User: The target is a phosphatidylglycerol/phosphatidylinositol transfer protein from Pleosporineae: MQLTTLFVAALSAVSVSASPSWMGGDQVVVKEEYKVPGDNPLYFCGDPANDILTIEKVDLSPNPPQPGQTLSIKATGNFKQEVGEGFKMHLQVKYGIITLINQNADGCDTIKKGDLDCPLKKGEMSLTKDVDLPREIPPGQYTVLADVFTENEEKITCLTAKIAFHR

The starting design is a 67-residue minibinder: SNTKKKAKKYAKVFGKAFAKIFAAFLGADYDEEEAKKKGDKDDFFDKMRKEFEKNFEKAYILIYGDD

Backbone model:
Amino acid sequence: MQLTTLFVAALSAVSVSASPSWMGGDQVVVKEEYKVPGDNPLYFCGDPANDILTIEKVDLSPNPPQPGQTLSIKATGNFKQEVGEGFKMHLQVKYGIITLINQNADGCDTIKKGDLDCPLKKGEMSLTKDVDLPREIPPGQYTVLADVFTENEEKITCLTAKIAFHR
Amino acid sequence: SNTKKKAKKYAKVFGKAFAKIFAAFLGADYDEEEAKKKGDKDDFFDKMRKEFEKNFEKAYILIYGDD
Repeated sequence: MQLTTLFVAALSAVSVSASPSWMGGDQVVVKEEYKVPGDNPLYFCGDPANDILTIEKVDLSPNPPQPGQTLSIKATGNFKQEVGEGFKMHLQVKYGIITLINQNADGCDTIKKGDLDCPLKKGEMSLTKDVDLPREIPPGQYTVLADVFTENEEKITCLTAKIAFHR
Repeated sequence: SNTKKKAKKYAKVFGKAFAKIFAAFLGADYDEEEAKKKGDKDDFFDKMRKEFEKNFEKAYILIYGDD
């Protein structure tokens, strides 16, 4: 039947233009696969299987974070190896599409103000912190990306989040 | 000039909040008053707060216009 052959060819041509819809669908599925475990808005930037830090759980209370309330952060993870004093971080923050922050930092200089010491030891670690959020947070969508890597450019972890504040 | 005043207010308030939130995710503490006492050029979170304030104020004015 010649009509059946023509319809199959037409459907094949439509399927060949799968780049917009197929990539969109896969990108949505890939985002879900990269969700950080726990009650949080965090995603891994890519496949975390080879990351030096295995993040086991991150819980935010409240989630989503709320203006004028204390945000409690509880996290656990495991370092597959010791992280030396030369580790680096890259932080990017956007408001809509506008870049607010694009900075590199020395990891140990950054964390020395808190409860963590360098070098970061191999094994299990946990973190509990509370932070008071102001009542006045400008409305809009914020995108945060934090990329953490060793002095030799080995990936420790990379996290991203989209956080919206309304009214 | 009301837009410029709102931009400065928002930038200041949220710059501090963002620096505190990000510090908390790294297991660190950030306090603007302590950063002032220590001298602030080596404090990553205080540098981040200042850059956030500057860029947010500019972005807000760009989006909403100076009236």

What does the site look like?

Model: It is largely a hydrophobic surface of target strands, including M89, L91, V93, L100, I101 and Y142, bordered by the P134 to P139 loop and by polar residues such as Q103, K113, D115 and K129. The binder meets it with helices 1 and 3 and some loop residues. All the structures described here, and every gain, loss or neutral effect, are computed estimates rather than measurements.

User: What does F44A do?

Model: It is predicted to be tolerated. In binder helix 3, F44 lies against the target's Q103, A105 and T110, while alanine reaches only T110. The ring's extra contacts therefore seem to add little. The starting design remains the incumbent, the best design so far, on which each mutant is built and against which it is judged.

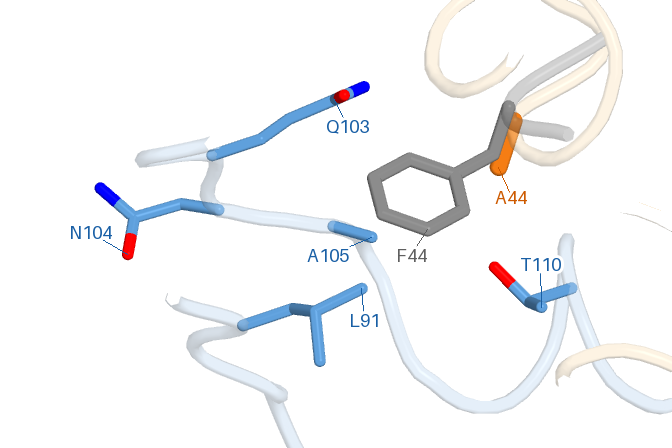
F44A is shown with the old side chain in gray, the new one in orange, and target residues L91, Q103, N104, A105 and T110 in blue. In every panel, a dashed line is a polar contact in that particular model; the text goes by what most predictions agree on, which may be fewer bonds.

User: And L26V + K47S?

Model: Predicted binding is about the same, so neither change is kept. L26 in binder helix 1 rests on the target's M89, whereas the shorter valine only grazes M89 and its surroundings. Binder position 47 hardly reaches the target's Q103 as either lysine or serine, so there is probably little to lose there.

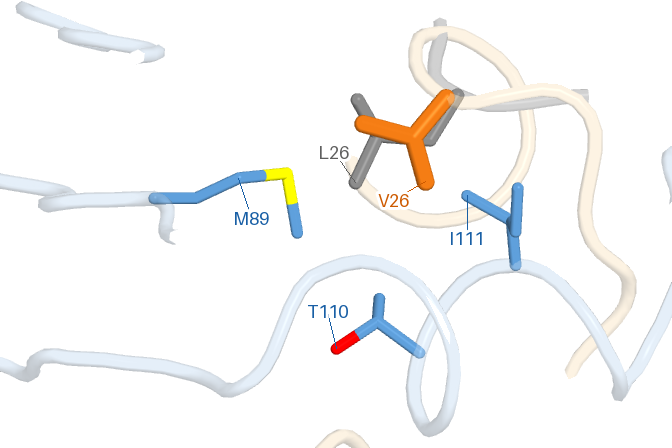
L26V is shown with target residues M89, T110 and I111.

User: What about D29G + F45L?

Model: The modelled interface holds level, and the incumbent stays. The binder loop loses D29's salt bridge to the target's K129. In helix 3, leucine at 45 keeps the contact with target T110 but gives up K113. Neither the bridge nor the ring appears essential.

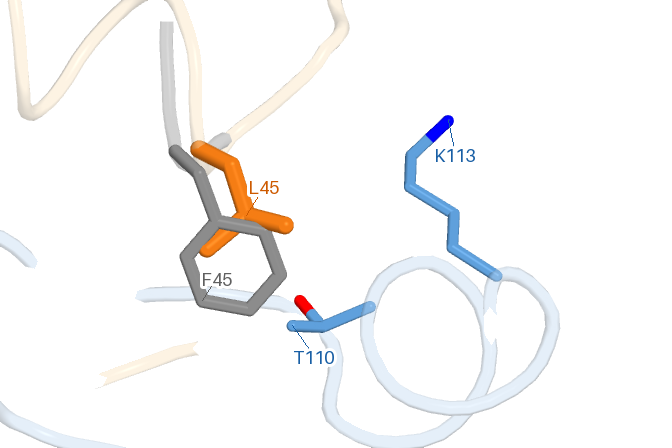
F45L appears beside target residues T110 and K113.

User: How does L26Y fare?

Model: Predicted binding is weaker, and the mutant is dropped. Tyrosine retains the contact with target M89 and adds T110 and I111, so more contact is not automatically better. Since valine is tolerated here, the large, rigid ring may be awkward to accommodate.

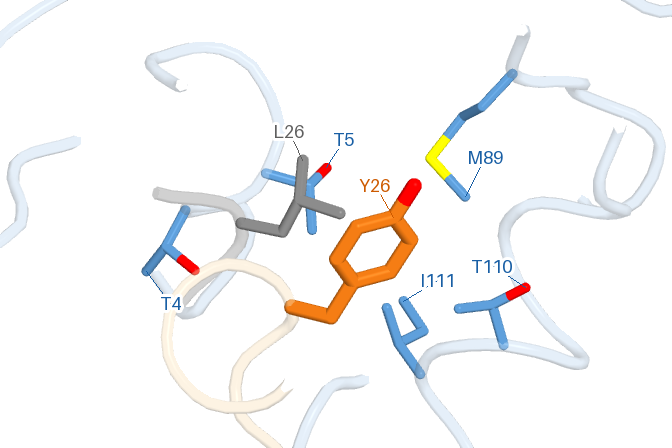
L26Y is drawn with target residues including M89, T110 and I111.

User: What happens with N55V?

Model: It is predicted to be damaging, so N55 stays. This asparagine in binder helix 3 touches the target's L100 and hydrogen-bonds to its backbone. Valine still touches L100, but its side chain cannot make that bond. Binder E51 also loses its hold on target Q103. The missing polar links plausibly account for the result.

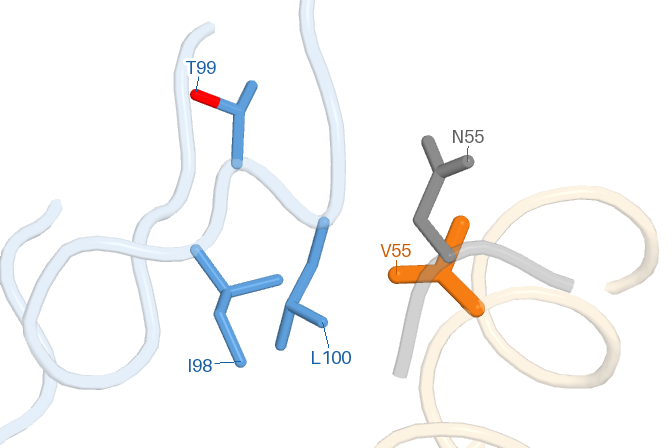
N55V is shown alongside target residues I98, T99 and L100.

User: And E51Q?

Model: The predicted effect is neutral, and the change is not kept. Like glutamate, glutamine at this helix 3 position lies against the target's I101 and Q103 and hydrogen-bonds to Q103. The negative charge itself seems unimportant.

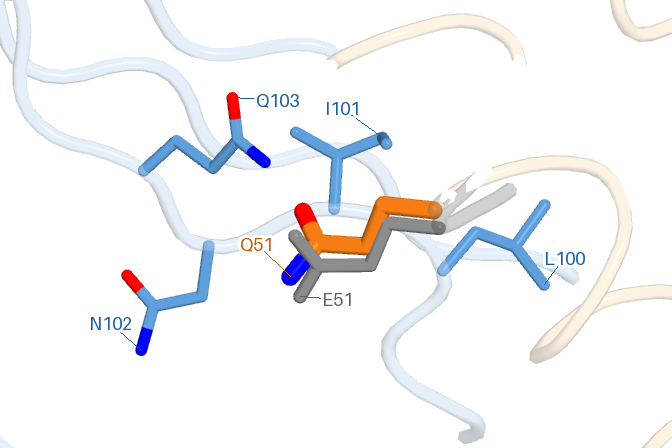
E51Q is shown with target residues L100 through Q103.

User: What does F14M do?

Model: It brings a large predicted gain and becomes the incumbent. Methionine in binder helix 1 meets the same target residues as phenylalanine: I137, P138 and Y142. Nearby, binder F18 gains contact with target Y142, while binder I21 loses target V131. These shifts hardly explain so large an effect, but a flexible hydrophobic chain may fit beside the target loop better than a rigid ring.

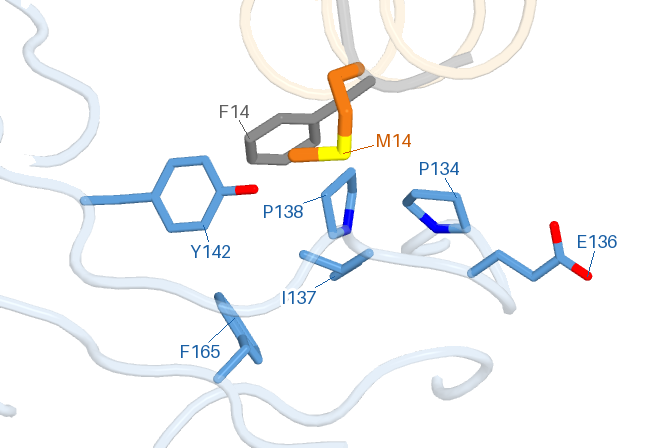
F14M is drawn among target residues including I137, P138 and Y142.

User: What about K9Y + D42N?

Model: Predicted binding is stronger, and both changes join F14M in the incumbent. In helix 1, K9's salt bridge to the target's E136 gives way to a glancing tyrosine contact. Binder loop position 42 has no lasting target contact before or after, and binder F25 gains contact with target L60. The contacts offer no clear explanation, and neither change can be credited alone.

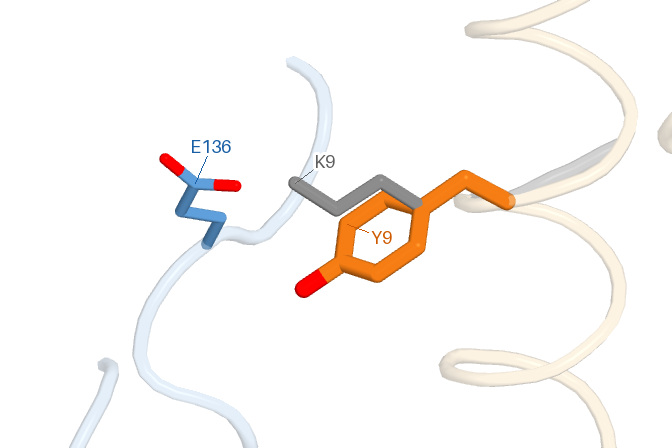
K9Y appears beside target residue E136.

User: How does G15A fare?

Model: It is predicted to be tolerated, without displacing the incumbent. Neither residue at this helix 1 position steadily touches the target. Alanine generally favors a helix more than glycine does, but no benefit shows here.

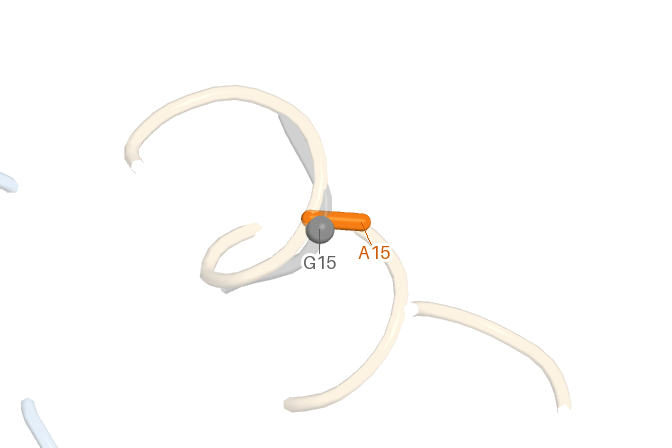
G15A is shown with no target residue close enough to draw.

User: And E51L?

Model: The modelled interface improves, and this mutant becomes the incumbent. Leucine stays against the target's Q103 but gives up the I101 contact and the hydrogen bonds to Q103 and the N102 backbone. Meanwhile, binder K47 bonds to Q103, binder F18 trades target Y142 for L91 and I101, and the binder loop loses some contact with target K113. Since glutamine makes no difference on the earlier design, the benefit may come from hydrophobic character and repacking more than from removing the charge.

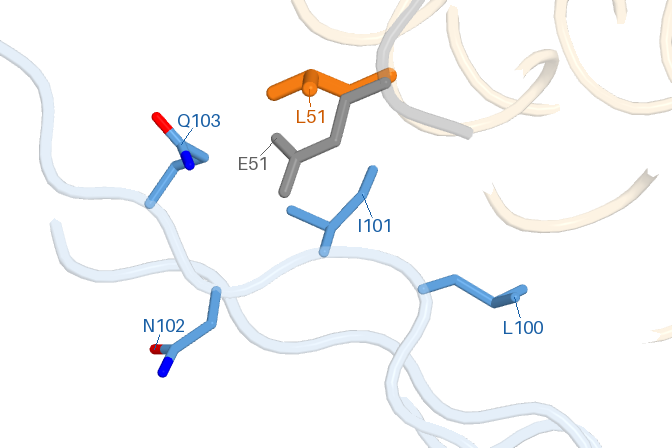
E51L is shown with target residues L100 through Q103.

User: What happens with M14F?

Model: Predicted binding is much weaker, so methionine stays. The restored ring again meets the target's I137, P138 and Y142, but binder F18 loses target L91 and binder K47 loses its bond to target Q103. The preference for methionine thus holds in both backgrounds, which suggests that shape matters even when the neighbors are the same.

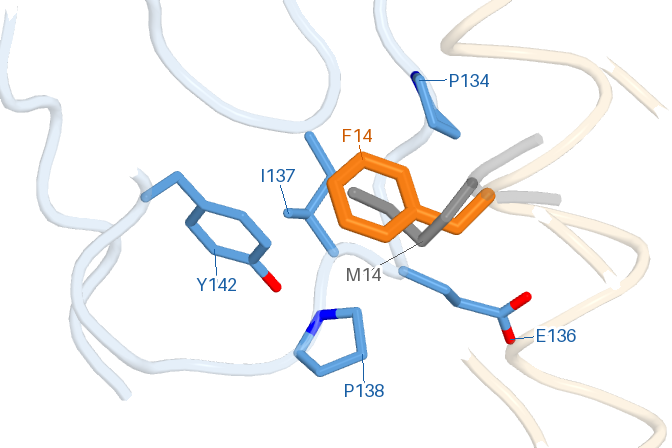
M14F is drawn with target residues including I137, P138 and Y142.

User: What about A24W?

Model: It gives a large predicted loss and is discarded. A24 in binder helix 1 sits against the target's K129. Tryptophan adds contact with target V131 and a hydrogen bond from its backbone to K129, but binder V13 and I21 lose target P134 and L133, respectively. The bulk may lever the helix out of position.

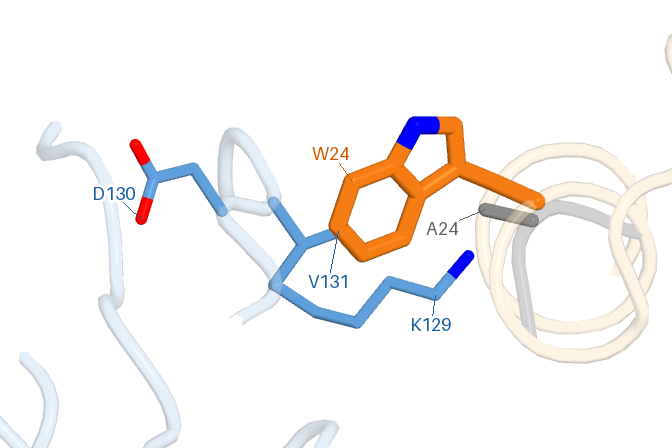
A24W is shown with target residues K129, D130 and V131, with the old binder laid onto the new pose.

User: And F18M + F45N?

Model: The modelled interface deteriorates, and the incumbent stands. F18 in helix 1 spans the target's L91, V93 and I101, while methionine keeps only V93. Asparagine at 45 loses the ring's contacts with target T110 and K113. Reduced hydrophobic coverage is a likely cause, though either change could be responsible.

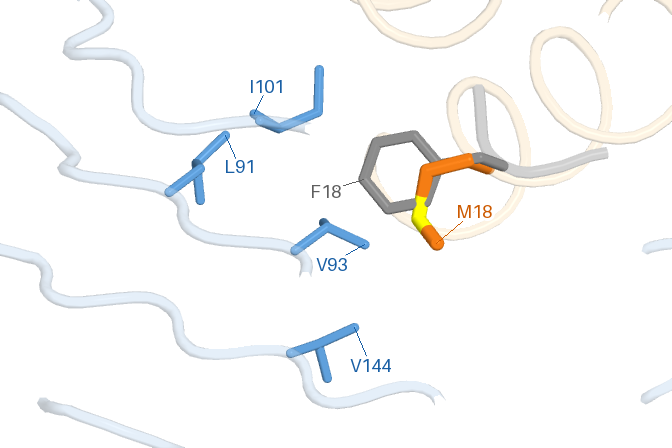
F18M appears with target residues L91, V93, I101 and V144.

User: What does G27W + M48D do?

Model: The pair is predicted to be severely damaging and is not kept. In the binder loop, G27 makes a backbone-to-backbone hydrogen bond with the target's D115. Tryptophan loses it and lies against target L116 and M125 through L127. In helix 3, M48 covers target L91, I101 and Q103, whereas aspartate only brushes I101. A charge facing that greasy surface is probably costly, but its effect cannot be separated from the tryptophan's.

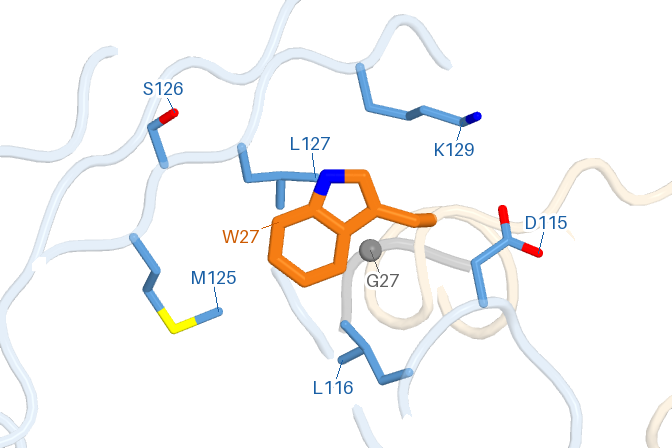
G27W is drawn with target residues including D115, L116, M125 and L127.

User: How about G27D?

Model: Predicted binding is essentially unchanged, so glycine stays. Aspartate preserves the backbone bond to the target's D115 and adds contact with L116 and L127, but brings its negative charge near that of D115. These effects may cancel. The position does not appear to require glycine.

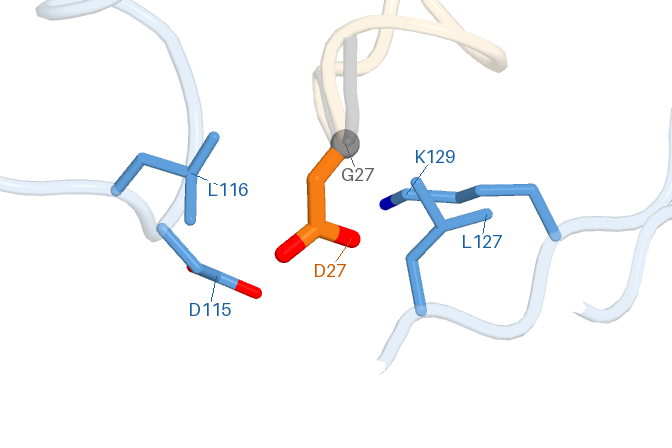
G27D is shown with target residues D115, L116, L127 and K129.

User: And L26Q + F44I?

Model: This mutant is predicted to be tolerated, leaving the incumbent in place. Glutamine at 26 leaves the target's M89 and hydrogen-bonds to T110, while binder F22 picks up M89, perhaps compensating. Isoleucine at 44 keeps only target T110, as alanine does, again suggesting that the ring is dispensable.

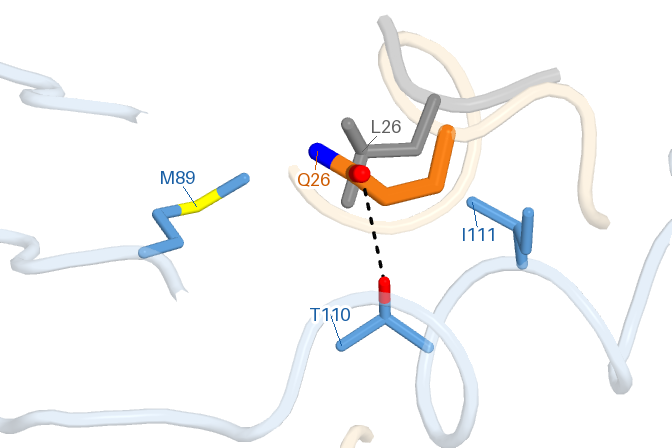
L26Q appears with target residues M89, T110 and I111.

User: What happens with A17M?

Model: There is no clear predicted gain or loss, and alanine is retained. A17 in helix 1 touches the target's P134, and methionine extends to L133 and I137 as well. There seems to be room for a longer side chain, but little reward for it.

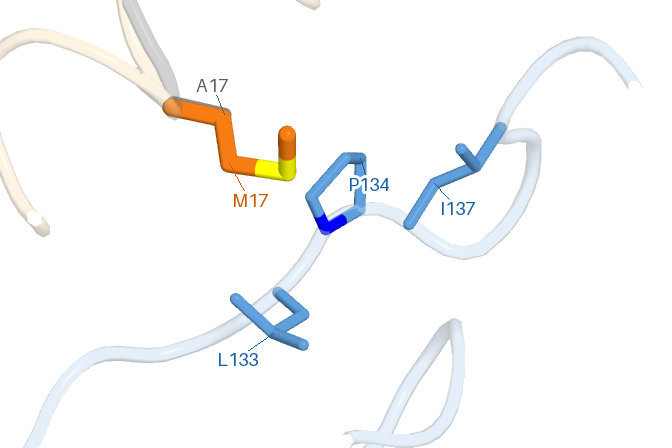
A17M is drawn beside target residues L133, P134 and I137.

User: What about A24V?

Model: The modelled interface deteriorates sharply, so A24 stays. Valine contacts the target's V131 in place of K129, and binder Y10, D43 and K47 lose interactions with target E136, K113 and Q103, respectively. With both valine and tryptophan faring badly, the helix probably passes too close to the target here for much more than a methyl group.

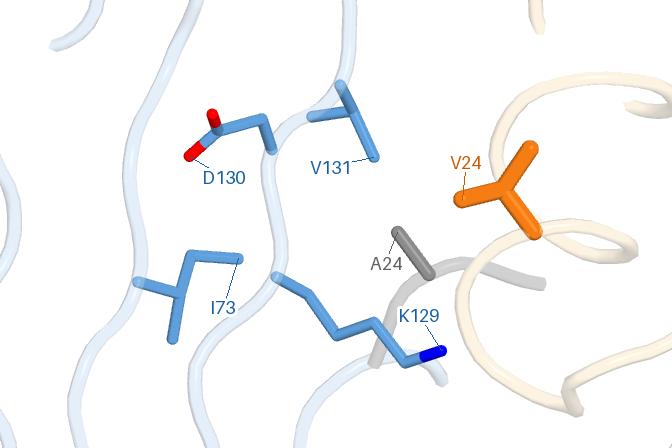
A24V is shown with target residues I73, K129, D130 and V131.

User: And L51E + Y64N?

Model: Predicted binding is weaker, and neither change is kept. Glutamate regains the target's I101 and the hydrogen bond to Q103, but binder F18 loses target L91 and I101. Y64, late in helix 3, only skims target Y95 and P139, and asparagine makes no steady contact. The result agrees with the earlier preference for leucine at 51, although Y64N may contribute.

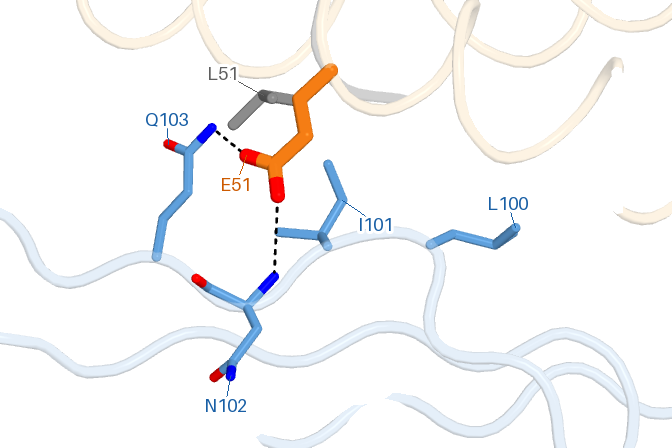
L51E is shown with target residues L100 through Q103.

User: Which design is best overall?

Model: It is the incumbent carrying K9Y + F14M + D42N + E51L, with a confidently modelled interface and a large predicted gain over the start. Its sequence is: SNTKKKAKYYAKVMGKAFAKIFAAFLGADYDEEEAKKKGDKNDFFDKMRKLFEKNFEKAYILIYGDD

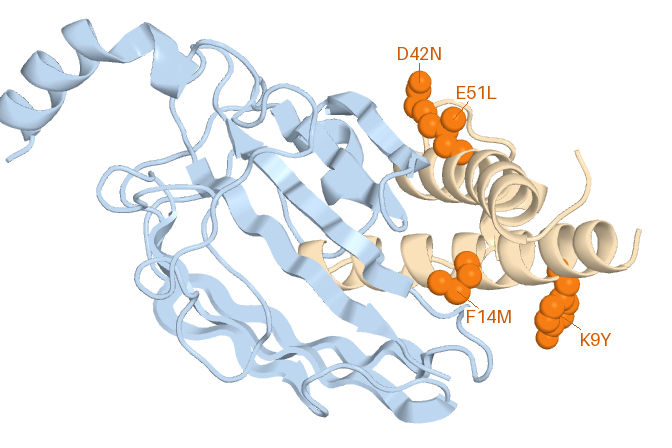
The whole final complex is shown with the target in pale blue, the binder in pale orange, and the side chains that differ from the start as orange spheres.

User: What does this target want from a binder?

Model: The predictions favor a broad hydrophobic face with well-fitted side chains. Binder F18, F22, M48 and F52 cover the target strands around L91, V93, L100 and I101, while binder Y10, M14 and F56 gather at target P138. The clearest binder preferences are methionine over phenylalanine at 14, a small alanine at 24, leucine over glutamate at 51, and asparagine at 55, where it bonds to the target backbone. Y9, which hydrogen-bonds to target E136 in the final model, is supported only together with N42.

Binder positions 15, 17 and 44 look more forgiving, as do 26 with a non-aromatic side chain and 27 when its backbone bond survives. The predictions argue against enlarging 24, placing tyrosine at 26 or removing the hydrogen bond at 55. Less certainly, because the changes come in pairs, they favor keeping a ring at 18 and hydrophobic side chains at 45 and 48, and avoiding tryptophan at 27.